# Minibinder substitutions against a VOC domain-containing protein

A tyrosine stands out from a strand near the target's N terminus, offering a binder both a ring to lean on and a hydroxyl for hydrogen bonds. The target is a VOC domain-containing protein from Pseudomonadota, and the binder is a three-helix minibinder of 63 residues. All structures are computed, as is every verdict on whether binding rises, falls or holds; nothing is measured.

Target sequence: MSKLSYVNVFARDIEALSGFYQRVFGFPEVEAIRSPIFVGLDAGSCCIGFNAPDAYDLLHLADYAETSGCKFLLNIDVDSPDDVDRMVPISCEHGATLIKPPYTTYYNWYQAVLLDPEGNVFRINHML

Starting binder: MSRRRITFLEFWRAHAEHPARSQDFGQAAFPEIVRRARAGASPEEIEDWFQRRLREFARELER

Modelled complex:
Amino acid sequence: MSKLSYVNVFARDIEALSGFYQRVFGFPEVEAIRSPIFVGLDAGSCCIGFNAPDAYDLLHLADYAETSGCKFLLNIDVDSPDDVDRMVPISCEHGATLIKPPYTTYYNWYQAVLLDPEGNVFRINHML
Amino acid sequence: MSRRRITFLEFWRAHAEHPARSQDFGQAAFPEIVRRARAGASPEEIEDWFQRRLREFARELER
């Protein structure tokens, strides 16, 4: 059985971006493996790593280091529709940009769509 | 008293000629720390495990 153990995000400012997710969603840092080029957070069902641009070469990914476009997005589930509403202004206070205000999808999820401070797409979501 | 502990950041700086190896080590240890915590290991048990792995890794770098 396959499992997704963690996702790596490449970021211009790993302390600021990881800090955004810590403050908004409460994902704790795994401080033991903090390095000058890596911050790791425990996001519950999986981990999320934040890699400074230096890591592209170290991971043999320099030829693939494109930072434009939305290839993936983070869907972050919260406990209630009220939490979706409440966390939008909190996210924006910490540097997010609201793209789509909270709405109910036709498949019955209540969600908002935002950009984090580095322009990555995430959703604050609750399944009804 | 008997074992000197270092942080990974201190280790990284002390072995700055091996950034790729240190990055690989940190990324491999990351999910393992979380797995151990979720399995009920105490912070002290996890720190002891991590320090053993760091010492083993340091010896590998010095060979």

That tyrosine, target Y6, meets Q27, F30 and P31 of binder helix 2. Helix 1 lies along the target loop from I33 to I37, and helix 3 touches target A32 and I33. Each mutant is built on and compared with the reference, the best design so far.

## 1. Position 34

V to R at position 34 is predicted to impair binding severely. This helix 2 valine rests against target D42 and C47, whereas the mutant cannot be placed reliably. Arginine may be too large for the space. Valine stays.

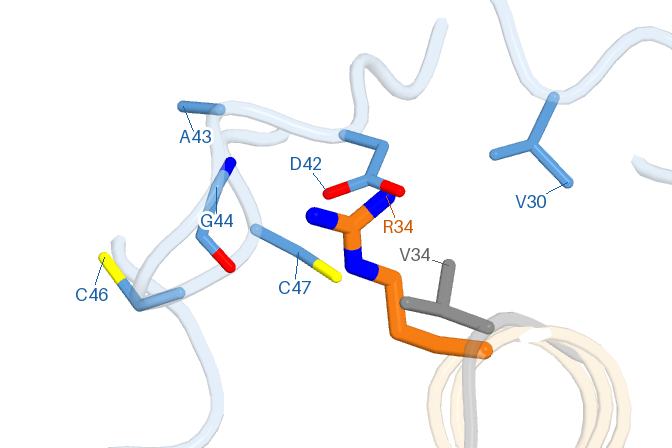
V to R at position 34, overlaid on the earlier pose, with the old side chain gray, the new one orange and target residues, including D42 and C47, blue. Only one of the repeated predictions is pictured each time, with dashes for its possible hydrogen bonds; the text counts only contacts that most of the models share.

## 2. Position 30

With F to N at position 30, the mutant comes out far behind in the prediction. From helix 2, the phenylalanine reaches into a largely hydrophobic pocket of target Y6, V30, I33, F38, G40, L41, C47 and I48. The mutant has no dependable binding geometry, probably because a small polar amide suits this pocket poorly. The reference is unchanged.

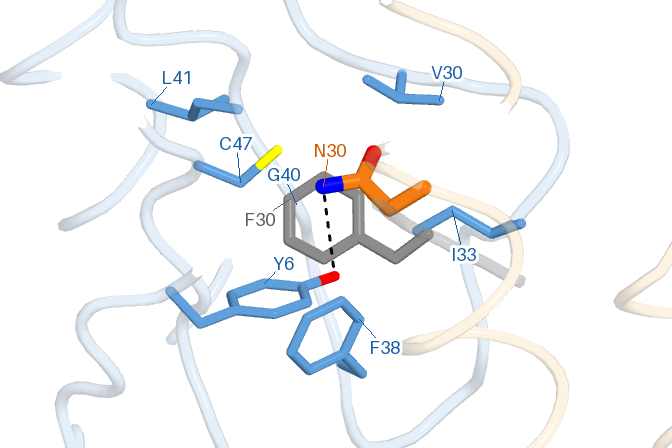
F to N at position 30, among target Y6, V30, I33, F38 and C47.

## 3. Position 23

Q to H at position 23 is predicted to improve binding. The glutamine, on helix 2, touches target I37 and hydrogen-bonds to N51. Histidine keeps both contacts and adds target F38, A55 and L59, while binder Q27 gains a hydrogen bond to target N8. The ring seems to combine a suitable polar group with broader packing. This mutant becomes the reference.

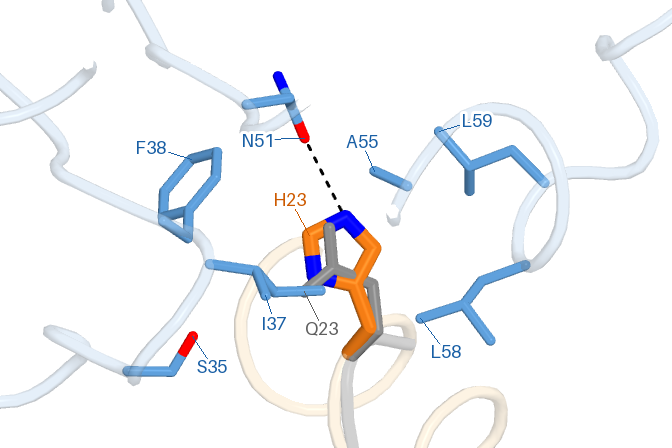
Q to H at position 23, with target I37, F38, N51, A55 and L59.

## 4. Positions 8 and 9

The mutant with F to A at position 8 and L to Y at position 9 is predicted to bind much worse. On helix 1, F8 covers target I33 and S35, and L9 meets target P36; neither replacement holds a lasting contact. Binder W12 also loses target I37, and target L58 trades binder A20 for H23. Helix 1 appears to loosen from the loop, though the blame cannot be assigned to one substitution. Both are dropped.

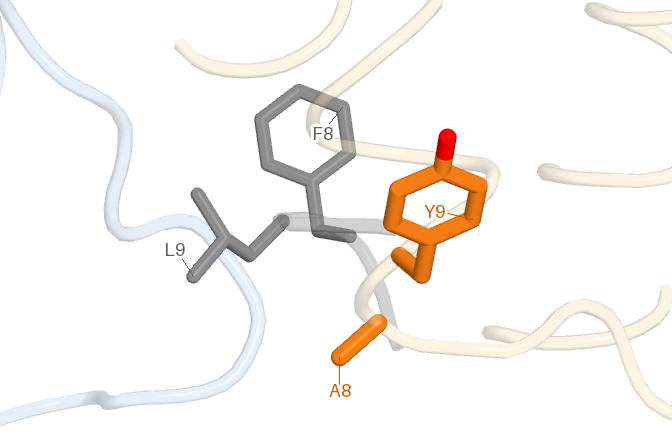
F to A at position 8 and L to Y at position 9, with the old binder overlaid on the new pose.

## 5. Positions 22 and 31

Together, S to L at position 22 and P to V at position 31 come out ahead in the prediction. Both lie on helix 2. Position 22 has no persistent target contact in either form, and position 31 touches target Y6 in both, so contacts do not explain the gain. Replacing proline and adding helix-friendly leucine may each steady the helix. The pair enters the reference.

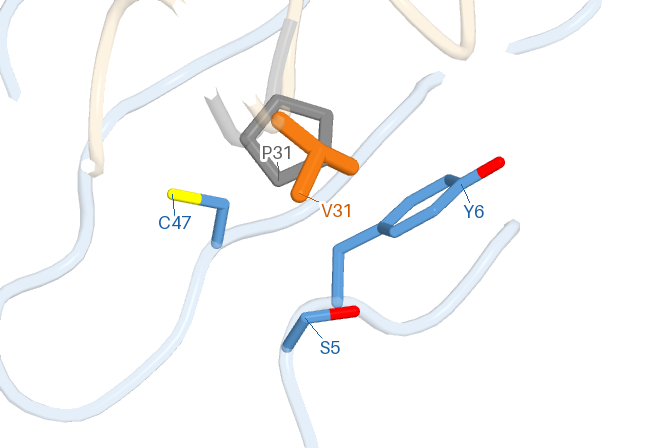
P to V at position 31, beside target S5, Y6 and C47.

## 6. Position 53

R to Q at position 53 leaves predicted binding about the same. Neither side chain engages the target from this spot on helix 3, which may be why losing the charge matters little. Arginine remains.

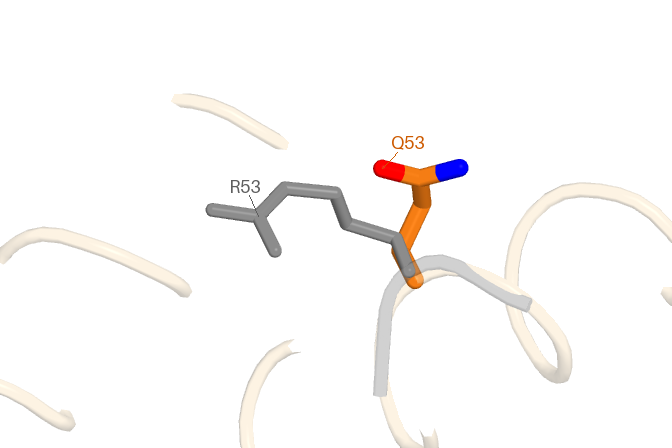
R to Q at position 53, with no target residue near enough to draw.

## 7. Positions 27 and 31

Q to M at position 27 with V to I at position 31 comes out roughly level in the prediction. Methionine gives up glutamine's hydrogen bonds to target Y6 and N8, keeps F38 and adds L59. Isoleucine retains target Y6 and also reaches C47. Extra packing may offset the lost polar bonds. Neither substitution is kept.

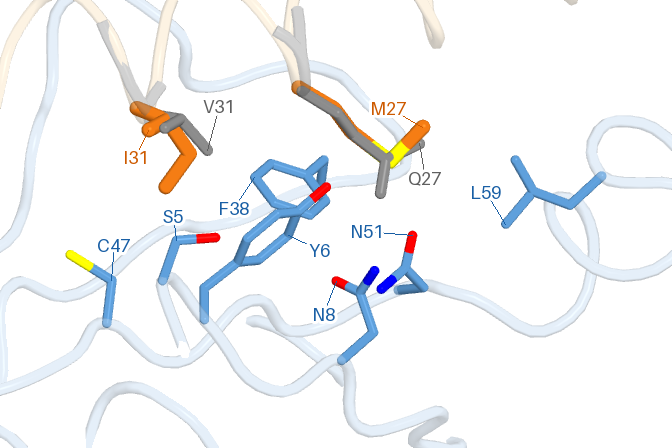
Q to M at position 27 and V to I at position 31, with target Y6, N8, F38, C47 and L59.

## 8. Positions 30 and 50

F to M at position 30 plus F to I at position 50 is predicted to preserve binding. Methionine keeps most of the pocket, losing target L41 and I48. On helix 3, F50 lies against target A32 and I33, whereas isoleucine only grazes A32. Binder Q27 and V31 gain packing against target Y6 and S5, respectively. A flexible hydrophobic chain apparently can serve the pocket, at least in this pairing. The reference keeps both phenylalanines.

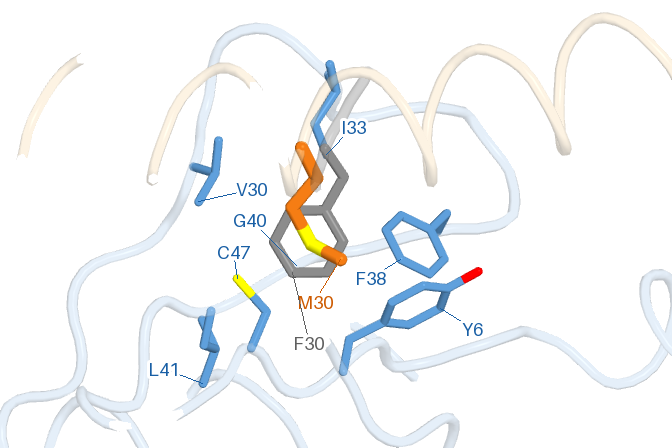
F to M at position 30, among target Y6, V30, I33, F38 and L41.

## 9. Position 33

The prediction for I to Y at binder position 33 is essentially a tie. This helix 2 isoleucine contacts target V30, and tyrosine extends to A32 as well. There seems to be room for a ring but little reward, and isoleucine stays.

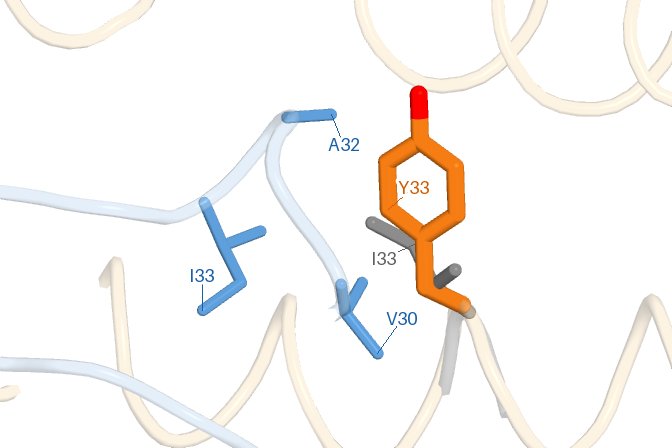
I to Y at binder position 33, near target V30, A32 and I33.

## 10. Positions 20 and 30

Combining A to R at position 20 with F to Q at position 30 is predicted to impair binding. On helix 2, arginine keeps alanine's contact with target L58, hydrogen-bonds to its backbone and reaches L59. Glutamine hydrogen-bonds to target Y6 and the backbone of L41 and I48, but loses F38.

Elsewhere, binder F8 loses target S35, and binder H23 loses target A55. Binder Q27 shifts a hydrogen bond from target Y6 to N51 and now leans against Y6. Burying an amide in the hydrophobic pocket is a plausible cost, consistent with mutant 2, but the arginine's effect is not separated. Neither substitution is retained.

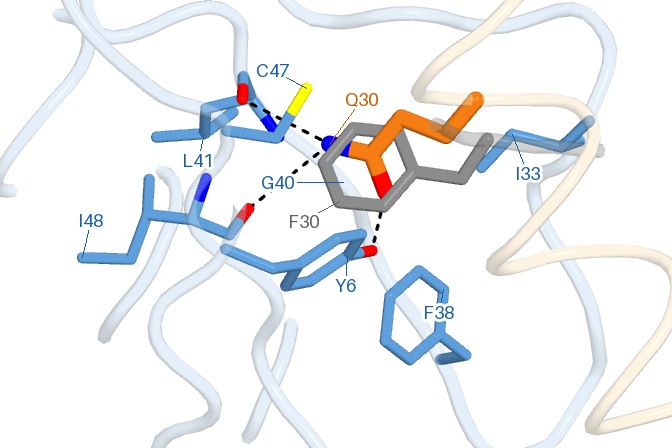
F to Q at position 30, with target Y6, F38, L41 and I48.

## 11. Positions 8 and 29

F to I at position 8 with A to K at position 29 comes out behind in the prediction. Isoleucine keeps target I33 but exchanges S35 for A32 and R34. Position 29, on helix 2, only brushes target I33 before and after. Losing the flat ring against the loop is the likelier cause, though lysine could contribute. The reference stands.

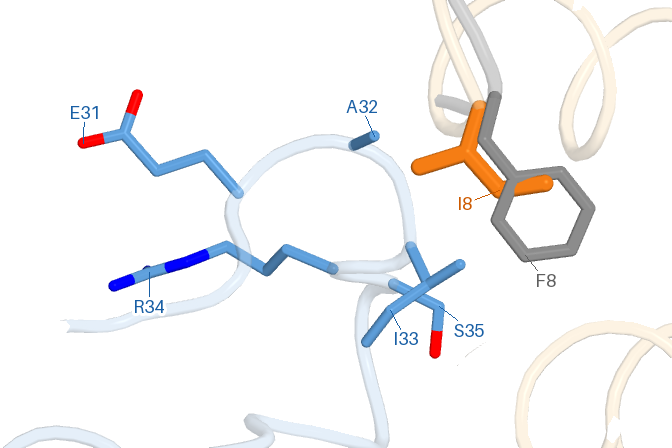
F to I at position 8, along target E31 to S35.

## 12. Position 8

With F to Y at position 8, the mutant is predicted to bind worse. Both rings contact target I33 and S35, so the contacts offer no explanation. The added hydroxyl may lose water without finding a partner. Phenylalanine stays.

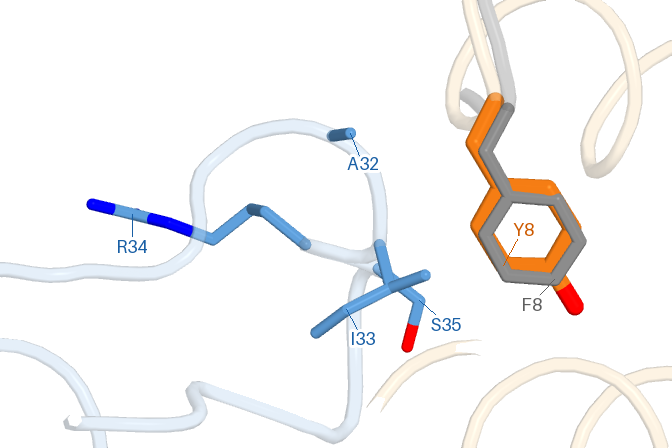
F to Y at position 8, beside target A32, I33, R34 and S35.

## 13. Positions 37 and 57

A to R at position 37 together with F to L at position 57 is predicted to improve binding. On helix 2, alanine has no stable target contact and arginine just skims target V30. Position 57, on helix 3, stays off the interface. Such sparse contacts do not account for the result; attraction to nearby target D42 or altered packing within the binder might. Both substitutions join the reference.

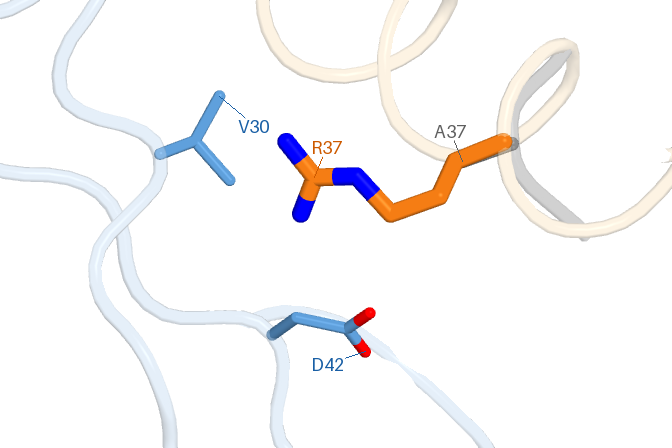
A to R at position 37, near target V30 and D42.

## 14. Position 27

Alone, Q to M at position 27 makes no appreciable difference to predicted binding. The hydrogen bonds to target Y6 and N8 disappear while contact with F38 persists. As in mutant 7, those bonds look dispensable when a nonpolar chain of similar length takes over. Glutamine is retained.

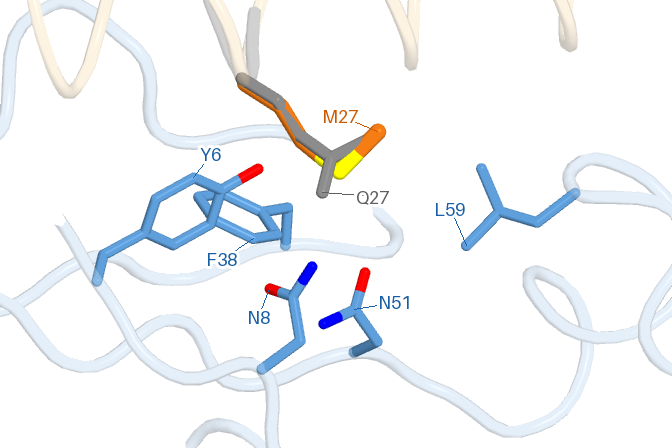
Q to M at position 27, with target Y6, N8 and F38.

## 15. Position 37

R to K at position 37 comes out about even in the prediction. Lysine replaces arginine's glancing contact with target V30 by a salt bridge to D42. Surface ion pairs compete with water, which may explain the lack of gain. Arginine stays.

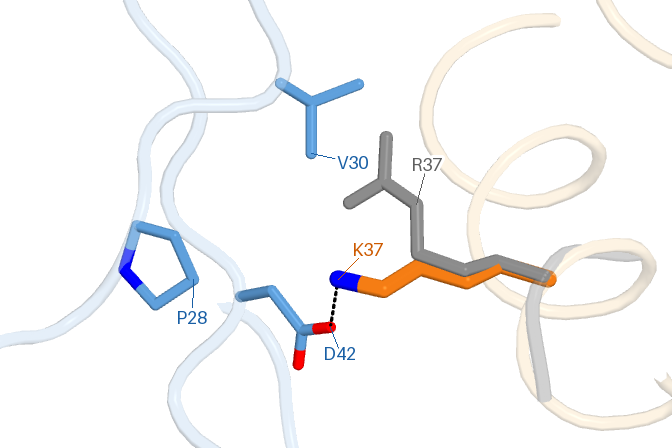
R to K at position 37, near target P28, V30 and D42.

## 16. Position 34

V to Y at position 34 is predicted to impair binding. Tyrosine keeps valine's contacts with target D42 and C47, adds C46, and hydrogen-bonds to the backbone of G44, S45 and C46. These additions do not explain the loss, but together with mutant 1 the result suggests that bulk is costly here. Valine remains.

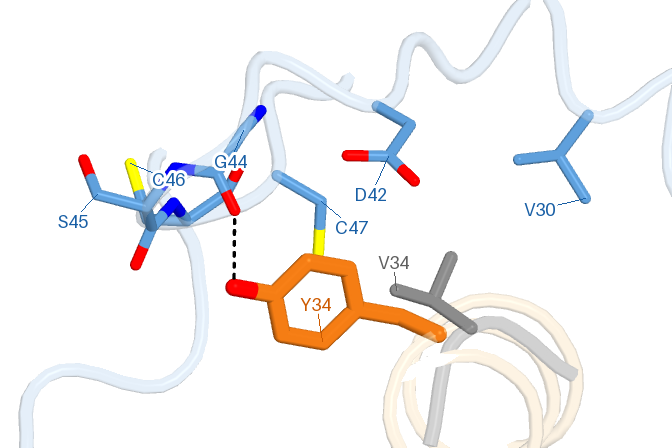
V to Y at position 34, with target D42, G44, S45, C46 and C47.

## The resulting design

Mutant 13 is the overall best and is predicted to bind far better than the start. It carries S to L at position 22, Q to H at position 23, P to V at position 31, A to R at position 37 and F to L at position 57.

Final binder: MSRRRITFLEFWRAHAEHPARLHDFGQAAFVEIVRRRRAGASPEEIEDWFQRRLRELARELER

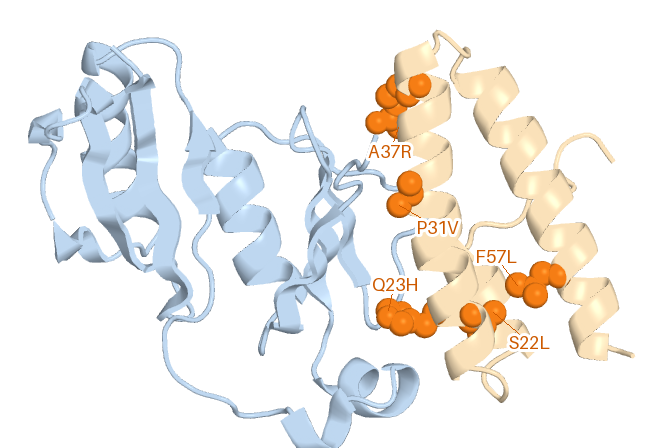
The whole final complex, with the target pale blue, the binder pale orange and side chains that differ from the start as orange spheres.

## What this target wants

In the confidently modelled final interface, helix 2 carries most contacts. The predictions favor a large hydrophobic side chain at binder position 30, in the pocket beside target Y6: phenylalanine, with methionine tolerated in a paired substitution. They also favor histidine at 23 for packing and a bond to target N51, compact valine at 34, and phenylalanine at 8 against the target loop. Binder L9 and W12 cover more of that loop, and binder R38 forms a salt bridge with target D42, though none is tested alone.

Leucine at 22 with valine at 31, and arginine at 37 with leucine at 57, are favored as pairs. Binder positions 27, 33, 37 and 53 allow some variation. The predictions argue against polar amides at 30, bulky residues at 34 and replacing the phenylalanine at 8, even where the replacement adds contacts.